Designing a minibinder against a Sinomonas metallopeptidase

The surface that the binder covered was built mainly from two short helices and the loops beside them, and it mixed exposed nonpolar side chains with arginines and glutamates. It belonged to a metallopeptidase family protein from Sinomonas, and the sequence used may be just one domain of that protein.

Target: MPAILPGSRTRGERFEDWVLDSADRLQEIRGNELEGVEYVVEEIPPGLEQILREGGRPPQGSVTRPTREEPARITVYRRVVETEAPSASEAQDLVHDVVVEYTAALLNVAPETLDPYYRGYR

Starting binder, 89 residues: MSSSERNEKAADYLLRMAQNIIDEMEEDPDMDDETAKKKEDQLEYIFKLFENFAGDDDDLSESQRELYRKQREAFEEYKRRRRRRRRRR

Nothing was measured in the lab: every structure was predicted, and every outcome was judged from the modelled interface.

At the start, the binder's first helix lay against target Ile44, Leu48, Glu49 and Arg53, while its second ran from target Leu52 to Arg79 and Thr83. Each trial mutated the best binder so far, the incumbent, and was compared with it.

Trial 1 changed Leu49 to Phe, Asn52 to His and Phe53 to Leu, all in the second helix, and came out behind in the prediction. Leu49 had rested on target Arg79 and Thr83, and the phenylalanine also reached Ile44, Leu48 and Val80. His52 touched target Glu82 but lacked the asparagine's hydrogen bond to Thr83, while Leu53 stayed on Arg79. Broader contact did not ensure a better result, though no single mutation could be blamed.

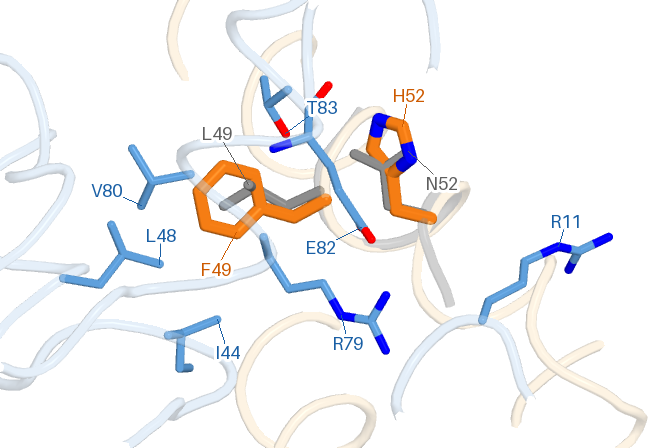
Leu49 to Phe and Asn52 to His near target Ile44, Leu48, Arg79, Glu82 and Thr83, with old side chains gray, new ones orange and target residues blue. Only one of the repeated predictions is pictured each time, with dashes for its possible hydrogen bonds; the text goes by what most predictions agree on, which may be fewer bonds.

Trial 2, Ile46 to Arg, gave a far poorer predicted binder. The isoleucine had packed against target Leu52 from the second helix. Arginine gave up that contact and brought a positive charge close to target Arg53, so the likely cost was repulsion on top of lost nonpolar packing.

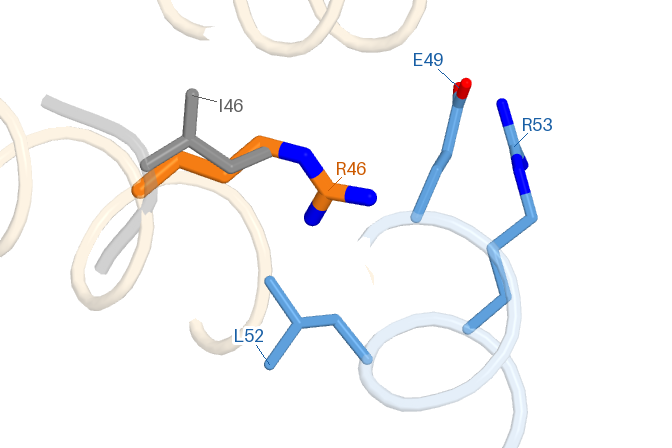
Ile46 to Arg beside target Glu49, Leu52 and Arg53.

In trial 3, Asn20 to Pro left the prediction about level. The asparagine, in the first helix, had only grazed target Glu49 and Arg53, and proline made no lasting contact. Binder Glu24 lost its salt bridge to Arg53, but binder Lys39 also ceased to crowd that arginine, so the effects may have cancelled. Proline usually strains a helix, yet no penalty showed here.

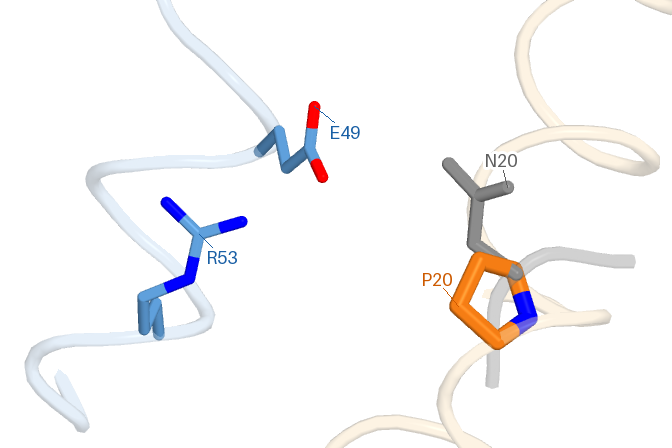
Asn20 to Pro near target Glu49 and Arg53.

Trial 4 changed Ile46 to Met and tied with the incumbent, which stayed in place. Methionine leaned on target Leu52 as isoleucine had. Set beside the arginine result, this suggested that the position needed an uncharged, nonpolar side chain more than a particular shape.

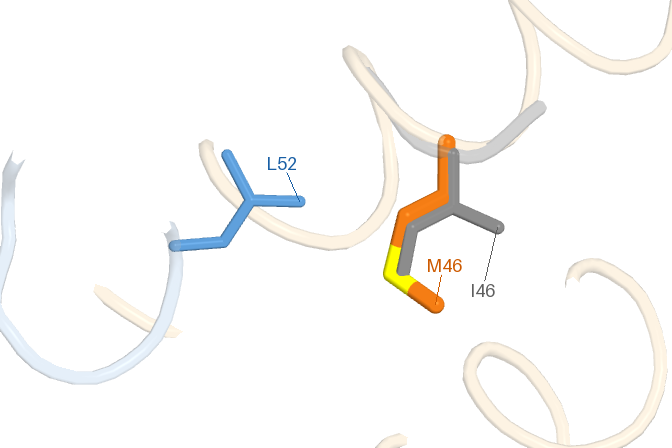
Ile46 to Met beside target Leu52.

Trial 5 paired Ala10 to Tyr with Leu49 to Arg and fell far behind in the prediction. The binder sat in a different pose. Ala10 had touched target Ile44, whereas the tyrosine lay against Glu49, Leu52 and Arg53 and hydrogen-bonded to Glu49. Binder position 49 left target Arg79 and Thr83 for a salt bridge with Glu49. Added bulk, added charge or both may have made the original fit untenable.

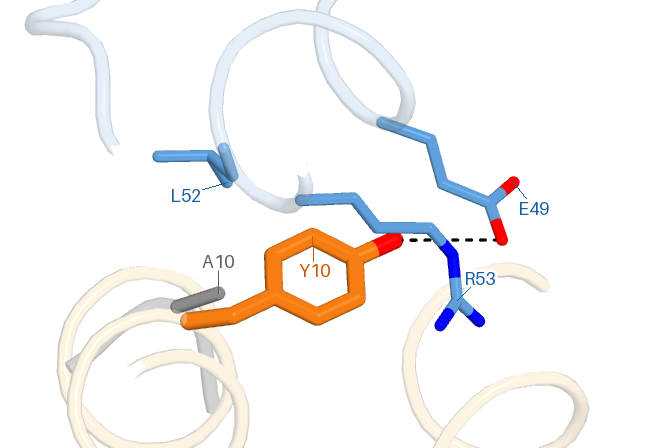
Ala10 to Tyr with target Glu49, Leu52 and Arg53, the old binder overlaid on the new pose.

With Leu14 to Trp, trial 6 produced a much poorer predicted binder. This first-helix leucine had scarcely met target Leu48, and with tryptophan the binder could not be placed reliably at all. Perhaps the large ring had no room, but there were no trustworthy contacts to confirm it.

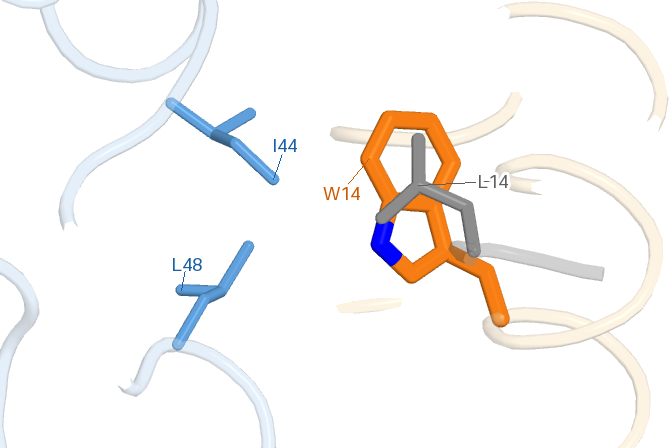
Leu14 to Trp near target Ile44 and Leu48.

Trial 7 combined Tyr13 to His, Leu49 to Asn and Asp56 to Trp, and it trailed the incumbent in the prediction. His13 still touched target Ile44 but lost the tyrosine's hydrogen bond to the backbone of Glu49. Asn49 hydrogen-bonded to target Thr83 and the Arg79 backbone where leucine had simply packed. Trp56, in the loop after the second helix, brushed target Arg11 as lightly as aspartate had. Polar bonds at position 49 may have been a poor substitute for nonpolar bulk, though that mutation was not tested alone.

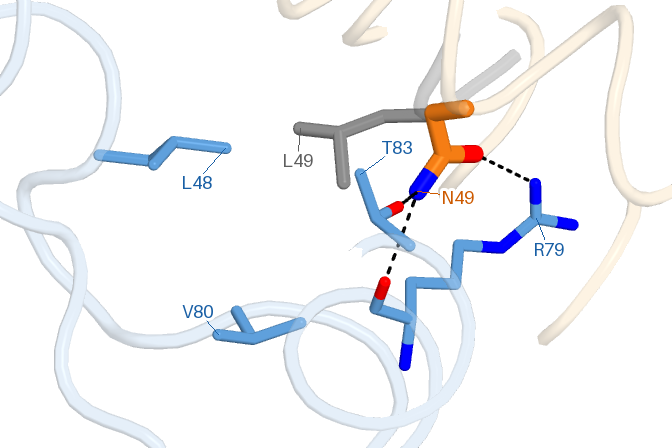
Leu49 to Asn among target Leu48, Arg79, Val80 and Thr83.

Met17 to Arg, Gln42 to Leu and Tyr45 to His made up trial 8, which came out far behind in the prediction. Arg17 formed a salt bridge with target Glu49 but dropped the methionine's contact with Leu48. Leu42 touched target Arg53 as well as Leu52. His45 kept target Leu52 and Pro58 but lost the tyrosine's packing on Thr83 and hydrogen bond to Glu84, and binder Ile46 came off Leu52. The new ion pair apparently could not repay these losses.

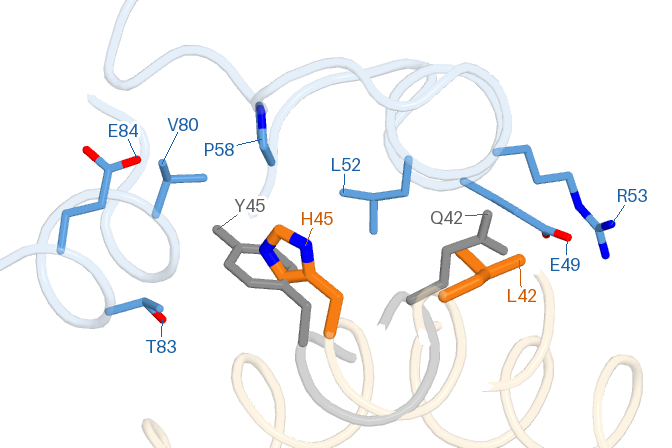
Tyr45 to His and Gln42 to Leu near target Leu52, Arg53, Pro58, Thr83 and Glu84.

Trial 9, Leu14 to Met with Tyr45 to Leu, was a poorer predicted binder. Met14 gained a contact with target Ile44. Leu45, like histidine before it, held target Leu52 and Pro58 without reaching Thr83 or Glu84. Shortening position 45 was a plausible cause, although the methionine could have contributed.

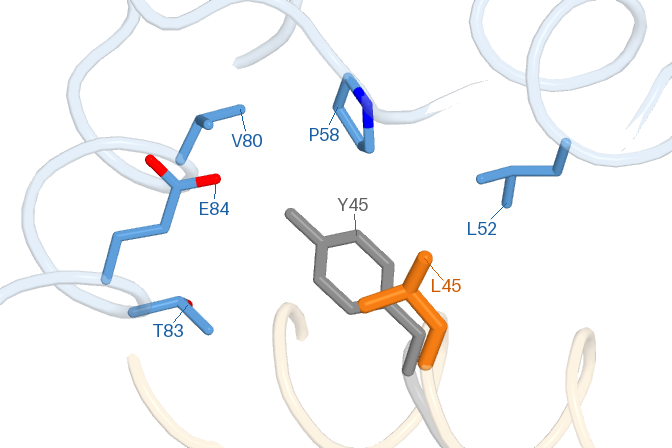
Tyr45 to Leu among target Leu52, Pro58, Thr83 and Glu84.

Trial 10 changed Asp56 to Pro and Asp57 to Thr, with no real difference in the prediction. Asp56 had skimmed target Arg11, and proline had no regular partner. Thr57 exchanged the aspartate's contact with target Thr10 for a faint one with Arg11. In this pose the loop seemed to contribute little.

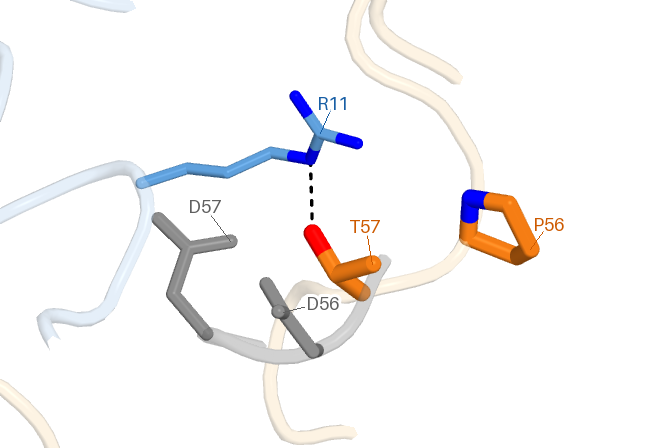
Asp56 to Pro and Asp57 to Thr near target Arg11, the old binder overlaid on the new pose.

Trial 11, Met17 to Leu, came out ahead in the prediction and became the incumbent. Leucine packed against target Leu48 and Glu49, just as methionine had. Nearby, binder Tyr13 picked up target Leu48 and binder Leu14 settled on Ile44, so the shorter, branched side chain may have seated the first helix more snugly. The gain came even though binder Tyr45 lost its hydrogen bond to target Glu84.

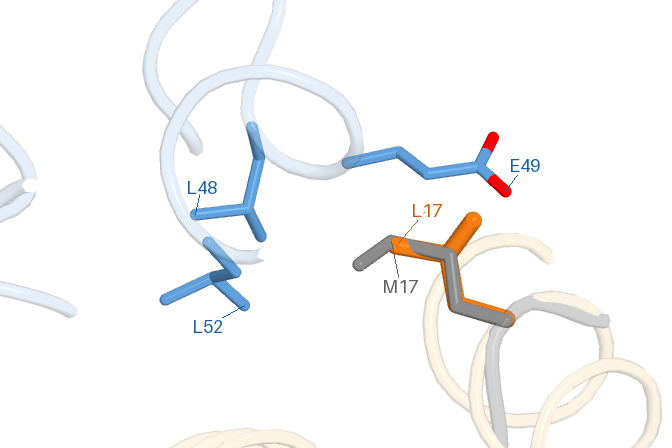
Met17 to Leu beside target Leu48, Glu49 and Leu52.

In trial 12, Leu49 to Met and Asn52 to Ser gave a better predicted binder, and both were carried forward. Leu49 had by then been resting on target Arg79 and Val80, and methionine added Ile44 and Leu48. Ser52 kept the backbone hydrogen bond to target Arg79 while shedding the asparagine's contacts with Arg11, Glu82 and Thr83. Phenylalanine had reached the same nonpolar residues in trial 1, so the difference may have lain in methionine's flexibility, serine's small size or that trial's other mutations.

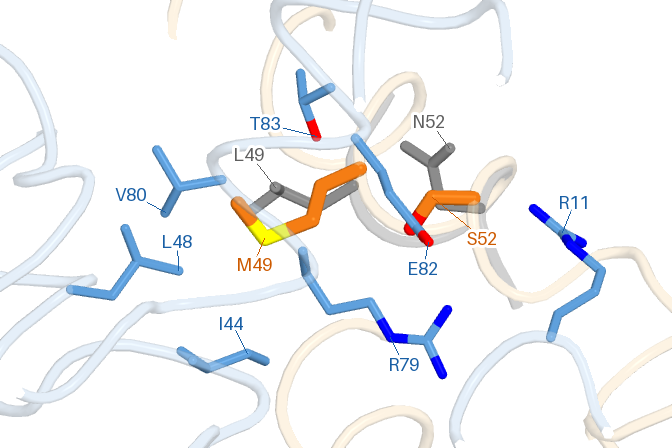
Leu49 to Met and Asn52 to Ser near target Arg11, Ile44, Leu48, Arg79, Val80 and Thr83.

Trial 13 introduced Leu14 to Met and Ser52 to Trp and finished far behind in the prediction. Tryptophan spread over target Arg11, Glu82 and Ala88 and hydrogen-bonded to the Glu82 backbone, but the serine's backbone bond to Arg79 was gone. Met14 hardly met target Ile44, where leucine had packed, and binder Ala10 and Met49 lost it too. The bulky ring may have levered the binder away, though the methionine's share was unknown.

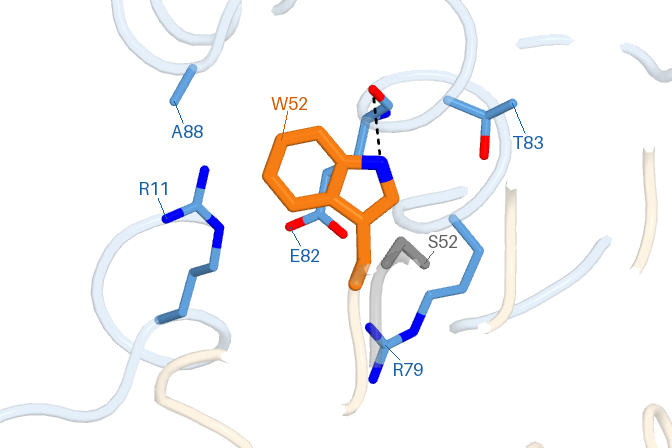
Ser52 to Trp near target Arg11, Arg79, Glu82 and Ala88.

Tyr13 to Ala, Asn20 to Glu and Asp58 to Gly put trial 14 ahead in the prediction, and this design took over as incumbent. The pose shifted. Tyr13 had packed on target Ile44 and Leu48, whereas alanine touched only Glu49. Glu20 turned a glancing contact into a salt bridge with target Arg53, while Gly58 gave up the aspartate's salt bridge with Arg79. The first helix left target Ile44, with binder Arg16 now pairing with Glu49 and binder Leu17 reaching Leu52 and Arg53. This better match of charges may explain the gain, but the credit belonged to the set.

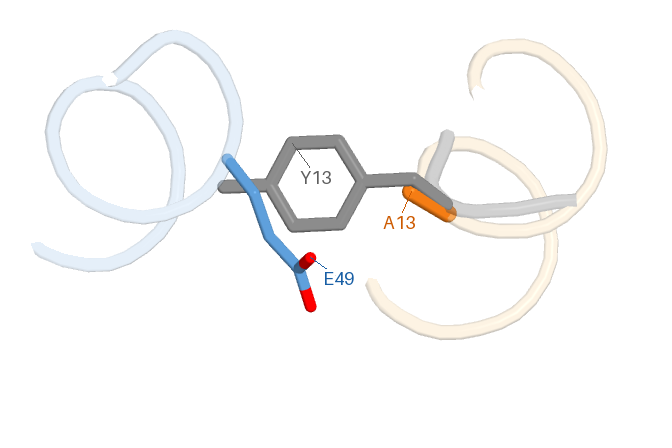
Tyr13 to Ala beside target Glu49, the old binder overlaid on the new pose.

Trial 15 made Tyr45 to His alone, and the result was a far poorer predicted binder. Tyrosine had spanned target Leu52, Arg57, Pro58, Thr83 and Glu84, hydrogen-bonding to the last. Histidine retained only Arg57, with a new hydrogen bond, and Pro58. Since the bond to Glu84 had been lost without harm in trial 11, the tyrosine's broad packing probably mattered most.

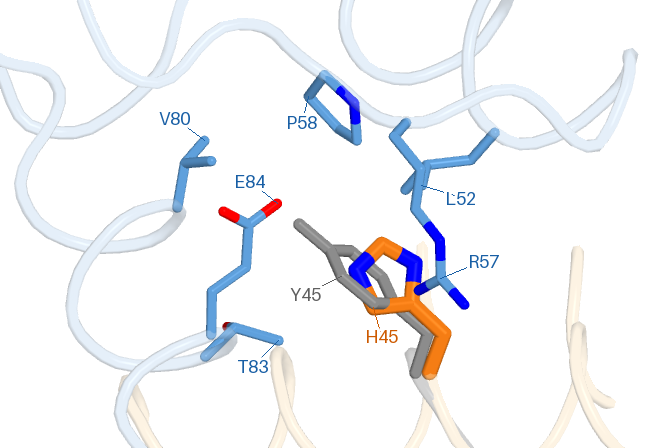
Tyr45 to His among target Leu52, Arg57, Pro58, Thr83 and Glu84.

Trial 16, Tyr45 to Ser with Asp56 to Asn, landed well behind in the prediction, by a large margin. Serine made only fleeting contact with target Leu52 and Pro58. In the incumbent, Asp56 formed salt bridges with target Arg11, Arg78 and Arg79, and neutral asparagine merely rested on Arg11. Losing the tyrosine could have been enough, so the value of the loop's charge remained uncertain.

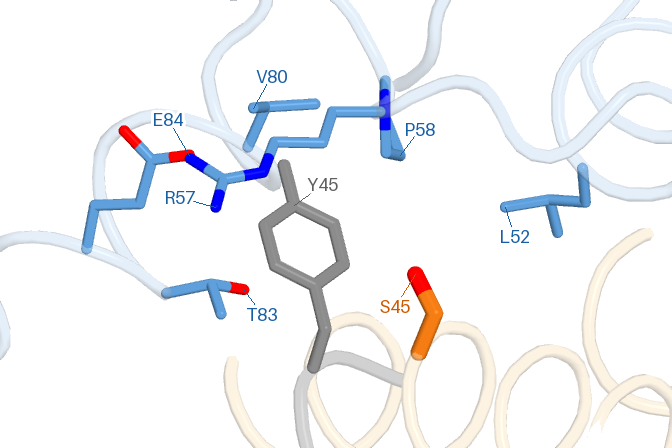
Tyr45 to Ser among target Leu52, Arg57, Pro58, Thr83 and Glu84.

Trial 17 changed Gln42 to Arg and Gly55 to Ala and drew level in the prediction, so neither was kept. Like glutamine, arginine hydrogen-bonded to the backbone of target Leu52 and Arg53 and lay against the target's own Gly55, and such backbone bonds can be made by either side chain. Binder Ala55 packed on target Arg11 in place of the glycine's backbone hydrogen bond.

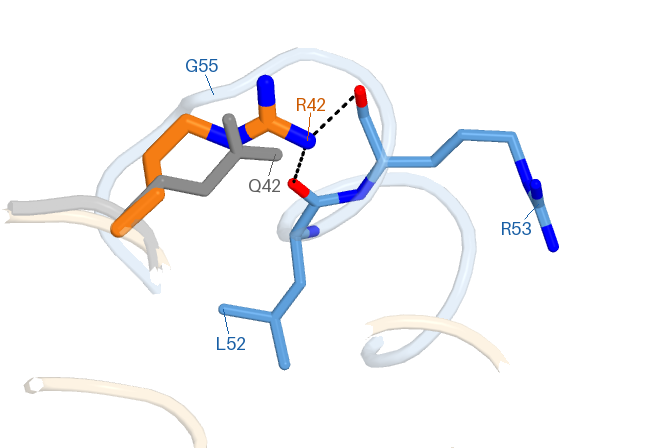
Gln42 to Arg beside target Leu52, Arg53 and Gly55.

The best design overall came from trial 14. It carried Tyr13 to Ala, Met17 to Leu, Asn20 to Glu, Leu49 to Met, Asn52 to Ser and Asp58 to Gly, and was a far better predicted binder than the start, with a confidently modelled interface.

Final binder: MSSSERNEKAADALLRLAQEIIDEMEEDPDMDDETAKKKEDQLEYIFKMFESFAGDDGDLSESQRELYRKQREAFEEYKRRRRRRRRRR

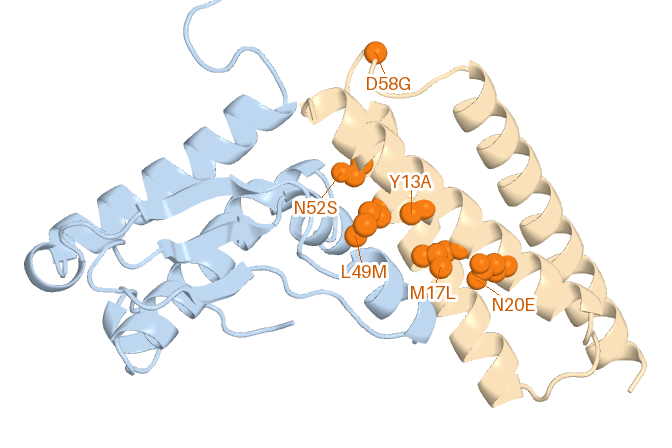
The final complex, with the target pale blue, the binder pale orange and side chains that differ from the start as orange spheres.

On this target, the predictions favored a nonpolar center edged with complementary charges. The clearest requirement was tyrosine at binder position 45, stretching from target Leu52 and Pro58 to Thr83 and Glu84. Leucine suited position 17, against target Glu49, Leu52 and Arg53, and isoleucine or methionine suited position 46. Methionine at 49, over target Leu48, Arg79 and Val80, did well together with a small serine at 52. Around the edge, the favored design had alanine at 13 and paired binder Arg16 with target Glu49, Glu20 with target Arg53, and Asp56 with target Arg11, Arg78 and Arg79, though none of these was tested alone.

The predictions argued against a smaller side chain at binder position 45, a positive charge at 46 and tryptophan at 14. Less certainly, because other mutations came with them, they disfavored polar or charged residues at 49 and bulky rings at 52.